Interviewer: A phenylalanine on a strand of the target, a DUF669 domain-containing protein, stands out at this site, and our 93-residue minibinder gathers several side chains around it.

The target sequence is MAISFNYEDLEYITPGVYEAVIQNTSEEFTQGNGTRYMAVSMVIRNDIQQKCQDKKIEYRIWTTSKPETKTIEGYVEYSLALMSKACRLPETINVNSVNELSKLWIGKPVRITVGQREYNGKTYIEISKVEESGIIQVNHKYKSANNNNNTFIPNNNNDNIPF

The starting binder is SEEATISALARAAQKEIIEMARAPEPQPATLRVTAGGREYEIELKSKGGVIFQSIRNLATGEVRRFYYVKIGDRIRMFDNDPTYEAAEAYLRQ

Backbone model:
């Protein structure tokens, strides 16, 4: 029996500028203070010669309660606009919600600047800038395709779930 | 708009959803709310690790559903069939 590991999967993304593609978006909130955000999941593209291919990173678009900040459903409008512009979406978008807007970002290429910060002796990797991709043709090959074998799947009853 | 009202109602329940996610045997909850000039019935129920939220417009009978799954220290909201999105989110983490 041979057991194989890929130790590159254990490595963090190093600081730098990368071409990424948006894999998924979800609205989430923390269990502590209930701060709500849009989680934008990205992967470093493997169709472009660059370091950290296939590494995953999350960008968060936060809500705020500050009355002076322009928001849509509580999300900072400037942050939504920057992401939409980075995805090359038009200025006028007909959607029913921020969640629906975020689904239009899925599959779009973006350029990200990844930085590093220290807090309480710990090193954190974060996206400091999201901007329009320089290489808009996407030929990235996704490596996690099988949902049936190794996923936590909630109850899959649809609208007929009893309440 | 009614969509904005429904979204606000869904988000107003975050405290109850957090409590339900922490409870070993969470109890269903139902309440009626008037918002945006309309009357709604909101129901929360937990089954199989998923929290189900149904928002019914009492005048039309139309129902909007949201789903919540605990992922570590955060709760992820879904507004469609959670099977594929929850599975995708788990695999991508």
């Amino acid at each position: 029996m041979a057991i194989s590991f890929n130790y590159e999967d254990l490595e963090y993304i190093t600081p730098g500028v990368y071409e990424a593609v948006i894999q998924n978006t979800s609205e989430e909130f923390t269990q502590g203070n209930g701060t709500r955000y849009m989680a934008v999941s990205m992967v470093i593209r493997n169709d472009i010669q660059q370091k950290c291919q296939d590494k995953k990173i999350e960008y968060r678009i936060w809500t705020t309660s500050k009355p002076e900040t322009k928001t849509i459903e509580g999300y900072v409008e400037y942050s939504l606009a920057l992401m939409s512009k980075a995805c090359r979406l038009p200025e006028t978008i007909n959607v029913n919600s921020v969640n629906e807007l975020s689904k239009l970002w899925i599959g779009k290429p973006v350029r990200i600047t990844v930085g590093q910060r220290e807090y309480n002796g710990k090193t954190y990797i974060e996206i400091s800038k999201v901007e329009e991709s320089g290489i808009i043709q996407v030929n990235h090959k996704y490596k996690s395709a099988n949902n049936n074998n190794n996923t936590f799947i909630p109850n899959n009853n649809n609208d007929n779930i009893p309440f | 708009s009614e969509e904005a009202t429904i979204s606000a109602l869904a988000r107003a329940a975050q405290k109850e959803i957090i409590e339900m996610a922490r409870a070993p045997e969470p109890q269903p909850a139902t309440l009626r709310v008037t918002a945006g000039g309309r009357e709604y019935e909101i129901e929360l129920k937990s089954k199989g690790g998923v929290i189900f939220q149904s928002i019914r417009n009492l005048a039309t009978g139309e129902v909007r559903r949201f789903y919540y799954v605990k992922i570590g220290d955060r709760i992820r909201m879904f507004d469609n069939d959670p099977t594929y999105e929850a599975a995708e989110a788990y695999l991508r983490q």

How do they meet?

Designer: Every structure and binding effect here is computed, not measured. That residue is target Phe29, surrounded by binder Gln14, Ile17, Ile18, Tyr68 and Ile75. The binder's fifth strand pairs with the target's backbone, while its Arg74 and Arg76 form salt bridges with target Glu28.

Interviewer: Is complex formation favoured by isoleucine 17 to arginine, proline 82 to glycine and glutamate 85 to leucine?

Designer: It is predicted to be strongly disfavoured, and no reliable pose emerges. Ile17, in the first helix, rests against target Phe29, whereas the other two, in the second helix, lack steady contacts. A charge beside that ring may be the problem, though nothing isolates it.

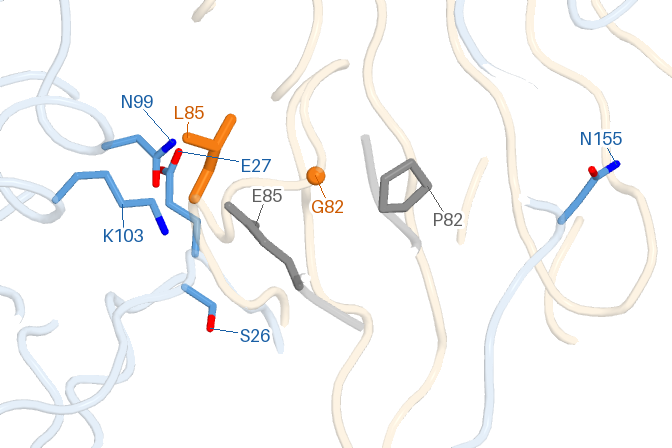
Proline 82 to glycine and glutamate 85 to leucine, overlaid on the earlier pose, with old side chains gray, new ones orange, and target residues including Asn99 and Lys103 blue. Dashes in these pictures mark polar contacts in a single prediction; the description keeps to bonds found in a majority of the models.

Interviewer: How does glutamine 14 to tryptophan change binding?

Designer: It erodes predicted binding. This first-helix glutamine touches target Phe29 and hydrogen-bonds to the backbone of target Gly34. The mutant cannot be placed confidently; tryptophan is probably too bulky to keep that fit.

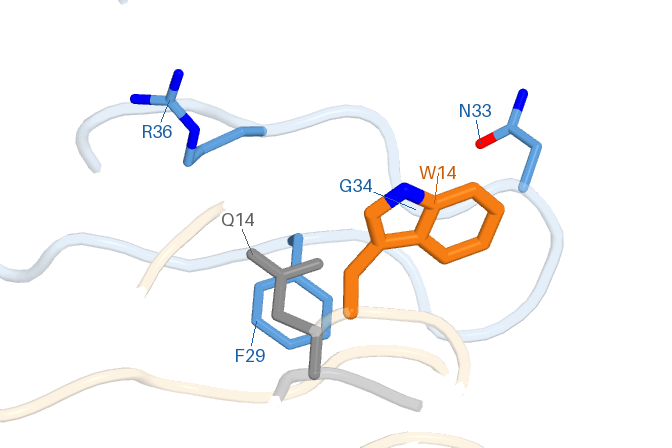
Glutamine 14 to tryptophan, with target Phe29, Gly34 and Arg36.

Interviewer: Does glutamate 43 to tyrosine outperform the baseline, our best design so far?

Designer: No, they are predicted to perform alike. This second-strand position gains contact with the target's tail, Ile161 through Phe163, as the pose shifts. The added contacts bring no evident advantage, so glutamate stays.

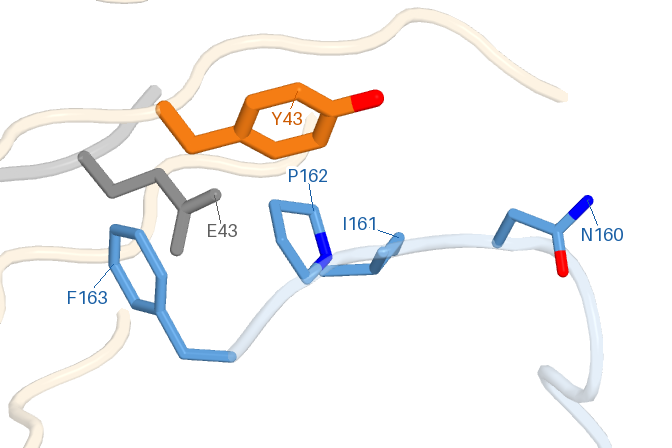
Glutamate 43 to tyrosine, with target Ile161, Pro162 and Phe163.

Interviewer: Your verdict on glutamate 43 to isoleucine, lysine 47 to methionine, glycine 48 to serine and arginine 74 to asparagine?

Designer: Very detrimental in the prediction, with no dependable pose. The first three positions hardly engage the target, but Arg74 pairs with target Glu28 and Glu58. Losing its charge is a plausible, unproven cause.

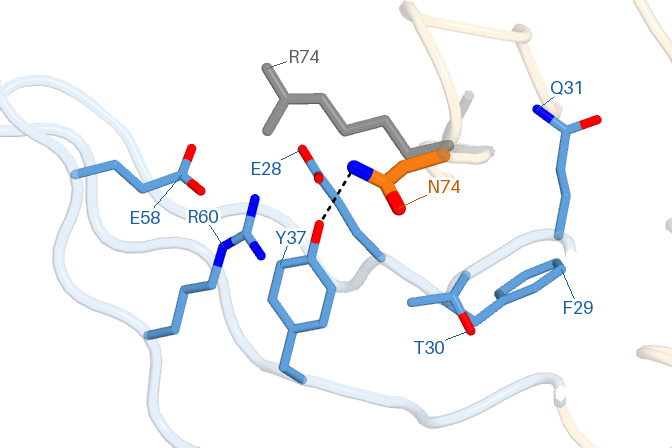
Arginine 74 to asparagine, with target Glu28, Glu58 and Arg60.

Interviewer: Where does a mutant with phenylalanine 52 to tyrosine, arginine 76 to lysine and leucine 91 to tyrosine land?

Designer: Below the baseline in predicted binding, and its placement is uncertain. Originally, third-strand Phe52 touches target Phe163, Arg76 bonds with target Ser26 and Glu28, and Leu91 has no steady partner. Lysine keeps the charge but may miss arginine's hydrogen-bonding geometry, although the effects cannot be separated.

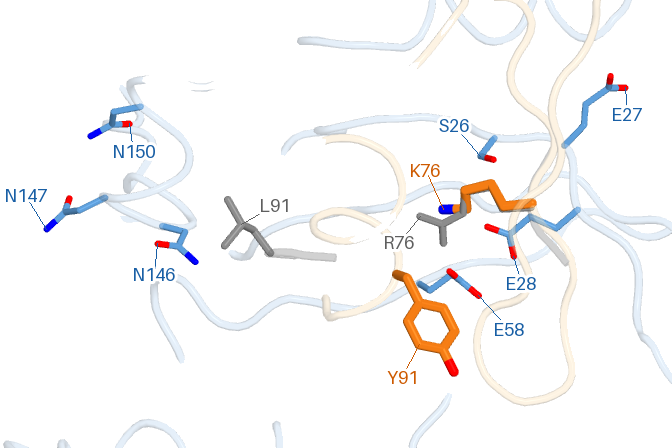
Arginine 76 to lysine and leucine 91 to tyrosine, with target Ser26, Glu28 and Asn147.

Interviewer: Does lysine 70 to methionine make a poorer binder?

Designer: No, an equivalent one is expected, so lysine remains. The pose shifts, but either fourth-strand side chain lies against target Gln31, suggesting the charge matters little.

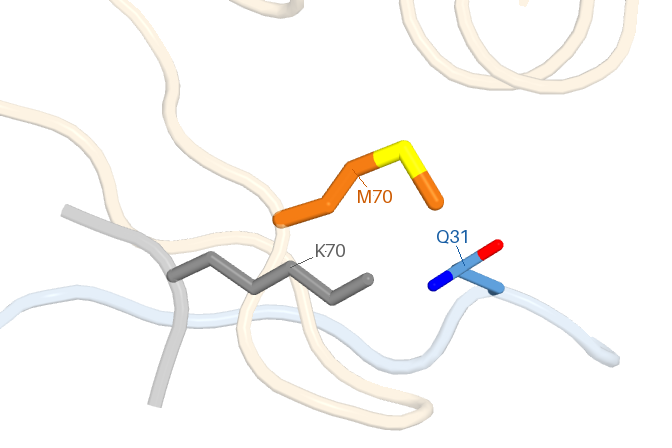
Lysine 70 to methionine, with target Gln31.

Interviewer: Do arginine 11 to lysine, phenylalanine 52 to tyrosine and arginine 92 to lysine favour or disfavour the complex?

Designer: Neither, as modelled, and the baseline stands. In the first helix, Lys11 keeps the salt bridge to target Glu73 but loses the one to Glu27. Tyr52 lets go of target Phe163, and position 92 stays uninvolved. Tolerance of Tyr52 here hints that it was not solely behind the earlier decline.

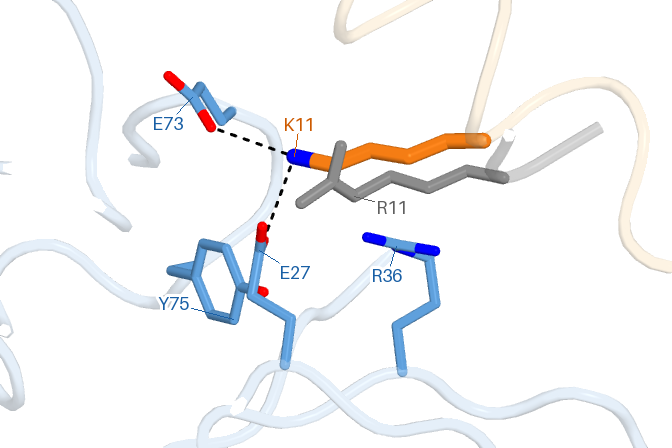
Arginine 11 to lysine, with target Glu27, Arg36 and Glu73.

Interviewer: Briefly, what does isoleucine 75 to valine do?

Designer: It weakens predicted binding, leaving no trustworthy pose. Ile75 shares a backbone hydrogen bond with target Phe29 and nestles against that residue and Gln31. Valine also suits strands, so its missing carbon probably loosens the packing.

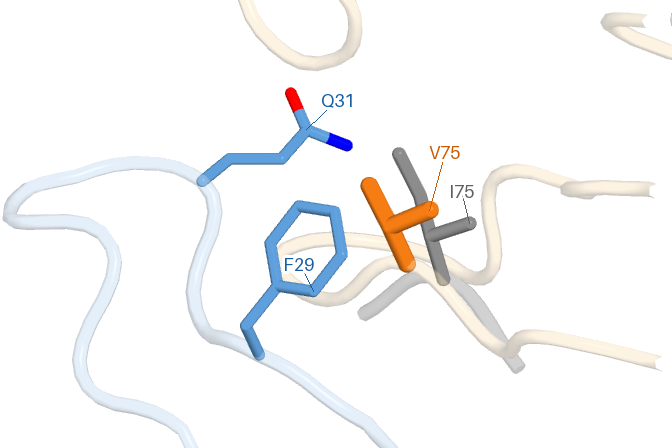
Isoleucine 75 to valine, with target Phe29 and Gln31.

Interviewer: Does alanine 86 to arginine outperform the baseline?

Designer: Yes, in the prediction, and it becomes the new baseline. The second-helix alanine only grazes target Phe152 and Pro154, while arginine lies against target Phe163. In the shifted pose, binder Val50 and Tyr67 also meet that ring, and binder Val69 meets target Ile161. A long, positive side chain may suit an aromatic residue at the chain's end.

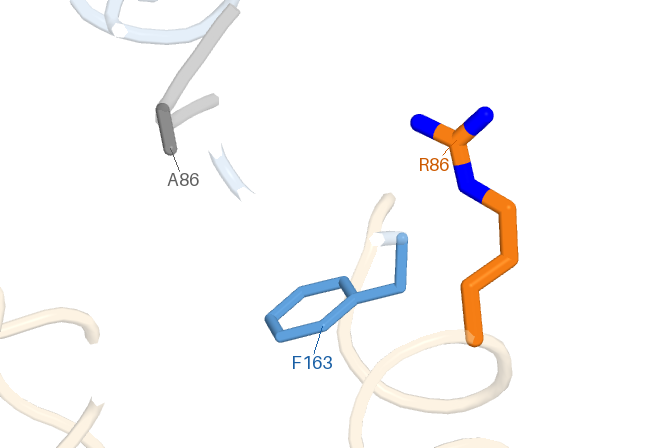
Alanine 86 to arginine, with target Phe163 and the old binder overlaid on the new pose.

Interviewer: What is the verdict on arginine 11 to tryptophan?

Designer: Detrimental, as computed. Tryptophan contacts target Glu27, Phe29 and Arg36 and removes a like charge near that arginine, but forfeits the salt bridge to target Glu73. The pose moves, perhaps because the large ring fits awkwardly.

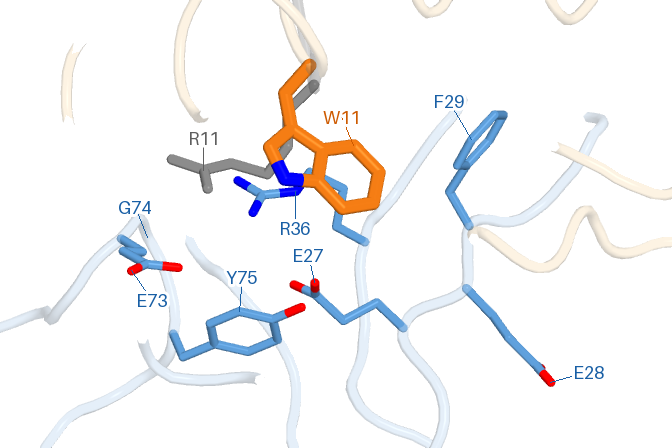
Arginine 11 to tryptophan, with target Glu27, Phe29, Arg36 and Glu73.

Interviewer: Where do tyrosine 68 to phenylalanine, alanine 87 to leucine and tyrosine 90 to phenylalanine land together?

Designer: Below the baseline, by prediction. Positions 68 and 87 still touch target Phe29 and Phe163 respectively, but position 90, in the second helix, loses target Pro162 and Phe163. Binder Val50 and Val69 lose tail contacts too, so a looser hold there may be responsible.

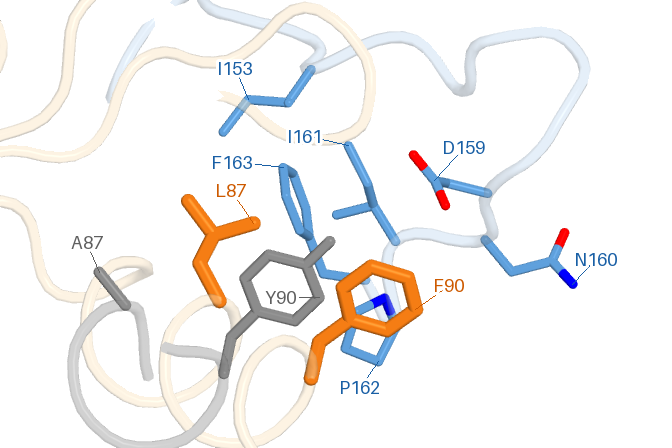
Tyrosine 90 to phenylalanine and alanine 87 to leucine, with target Pro162 and Phe163.

Interviewer: Is a mutant with arginine 11 to tyrosine, valine 69 to isoleucine and methionine 77 to arginine a poorer binder?

Designer: No, it is predicted to be far better, and all three carry forward. Tyr11 trades the salt bridge with target Glu73 for packing on target Phe29, and touches target Arg36 without repulsion. Fifth-strand Arg77 keeps methionine's backbone bond to target Glu27 and adds a salt bridge. As the pose shifts, Ile69 loses target Ile161 and binder Thr83 reaches target Phe163. Better charge matching may explain the gain, but no single substitution can claim it.

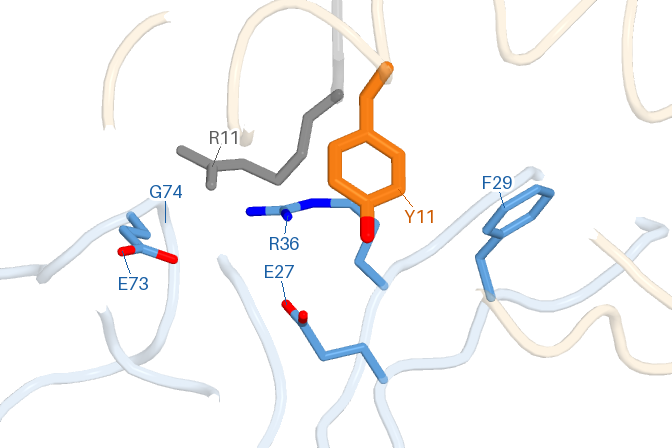
Arginine 11 to tyrosine, with target Phe29, Arg36 and Glu73.

Interviewer: Is the complex favoured or disfavoured by tyrosine 67 to phenylalanine?

Designer: Neither; predicted formation is about the same, so the baseline holds. This fourth-strand tyrosine now has no steady contact, and phenylalanine reaches target Phe163 without evident benefit.

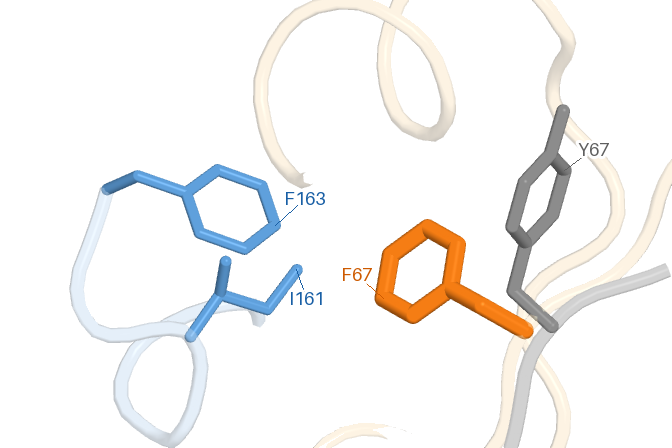
Tyrosine 67 to phenylalanine, with target Ile161 and Phe163.

Interviewer: How does binding change with glutamate 19 to glutamine, tyrosine 67 to phenylalanine, phenylalanine 78 to tyrosine and threonine 83 to leucine?

Designer: Together they boost predicted binding and join the baseline. Position 78, previously unengaged on the fifth strand, now touches target Ile161 and hydrogen-bonds to the backbone of target Asn157, presumably through its new hydroxyl. Phe67 meets target Ile161 and Phe163, and binder Arg86 bonds to the latter's backbone. Leu83 only brushes the tail, and Gln19 stays uninvolved. Firmer tail anchoring seems likely, though Phe67 alone does not deliver the gain.

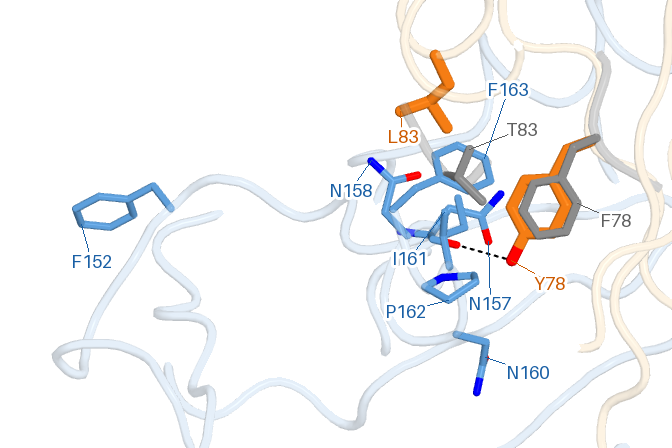
Phenylalanine 78 to tyrosine and threonine 83 to leucine, with target Asn157, Ile161 and Phe163.

Interviewer: Do tyrosine 11 to arginine, valine 50 to phenylalanine, leucine 83 to aspartate and arginine 86 to glutamate outperform the baseline?

Designer: No, that mutant is predicted to underperform badly. Arg11 regains salt bridges to target Glu27 and Glu73, but leaves Phe29 and puts like charge beside Arg36. Phe50 and Glu86 abandon target Pro162 and Phe163 for Phe152, which Asp83 skims, and binder Phe67 loses its tail contacts. The new acids may repel the target's terminal carboxylate, though the blame cannot be divided.

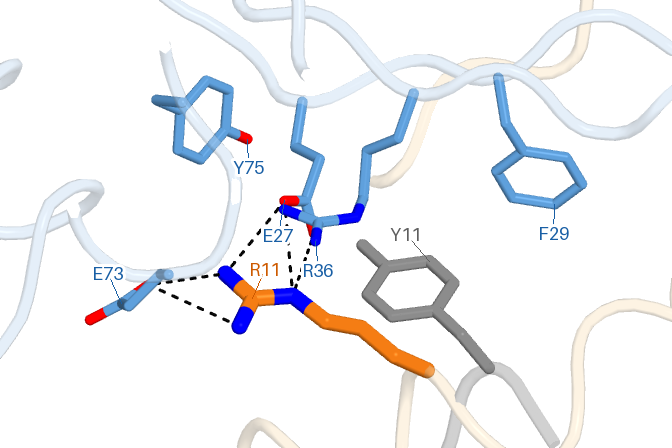
Tyrosine 11 to arginine, with target Glu27, Phe29, Arg36 and Glu73.

Interviewer: Which design is best overall?

Designer: The one carrying Tyr11, Gln19, Phe67, Ile69, Arg77, Tyr78, Leu83 and Arg86. It is predicted to bind far better than the start, with a confidently modelled interface.

Its sequence is SEEATISALAYAAQKEIIQMARAPEPQPATLRVTAGGREYEIELKSKGGVIFQSIRNLATGEVRRFFYIKIGDRIRRYDNDPLYERAEAYLRQ

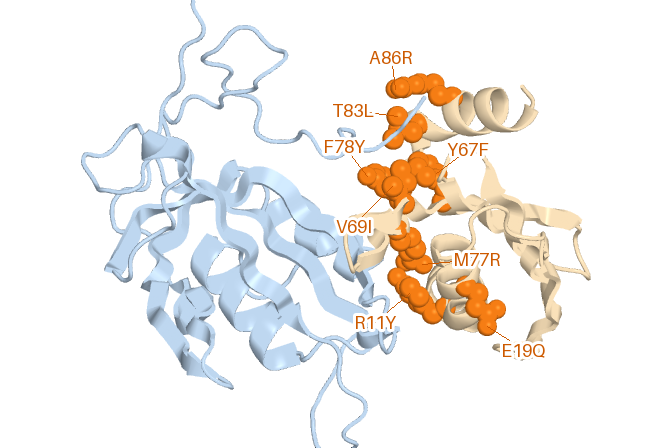
The final complex, with the target pale blue, the binder pale orange, and side chains that differ from the start as orange spheres.

Interviewer: What does this target want from a binder?

Designer: The predictions favour snug packing around target Phe29 from binder Tyr11, Ile17, Ile18, Tyr68 and Ile75, with Gln14 supplying a hydrogen bond. They favour a paired strand whose arginines at 74, 76 and 77 meet target Glu28 and Glu27. For the target's tail, they favour binder aromatics at 67, 78 and 90, plus arginine at 86.

They argue against tryptophan at binder positions 11 or 14 and against shortening Ile75. Less certainly, since these come from combined substitutions, they discourage charge at 17, replacing Arg74 or Arg76, removing the Tyr90 hydroxyl, and acids at 83 and 86.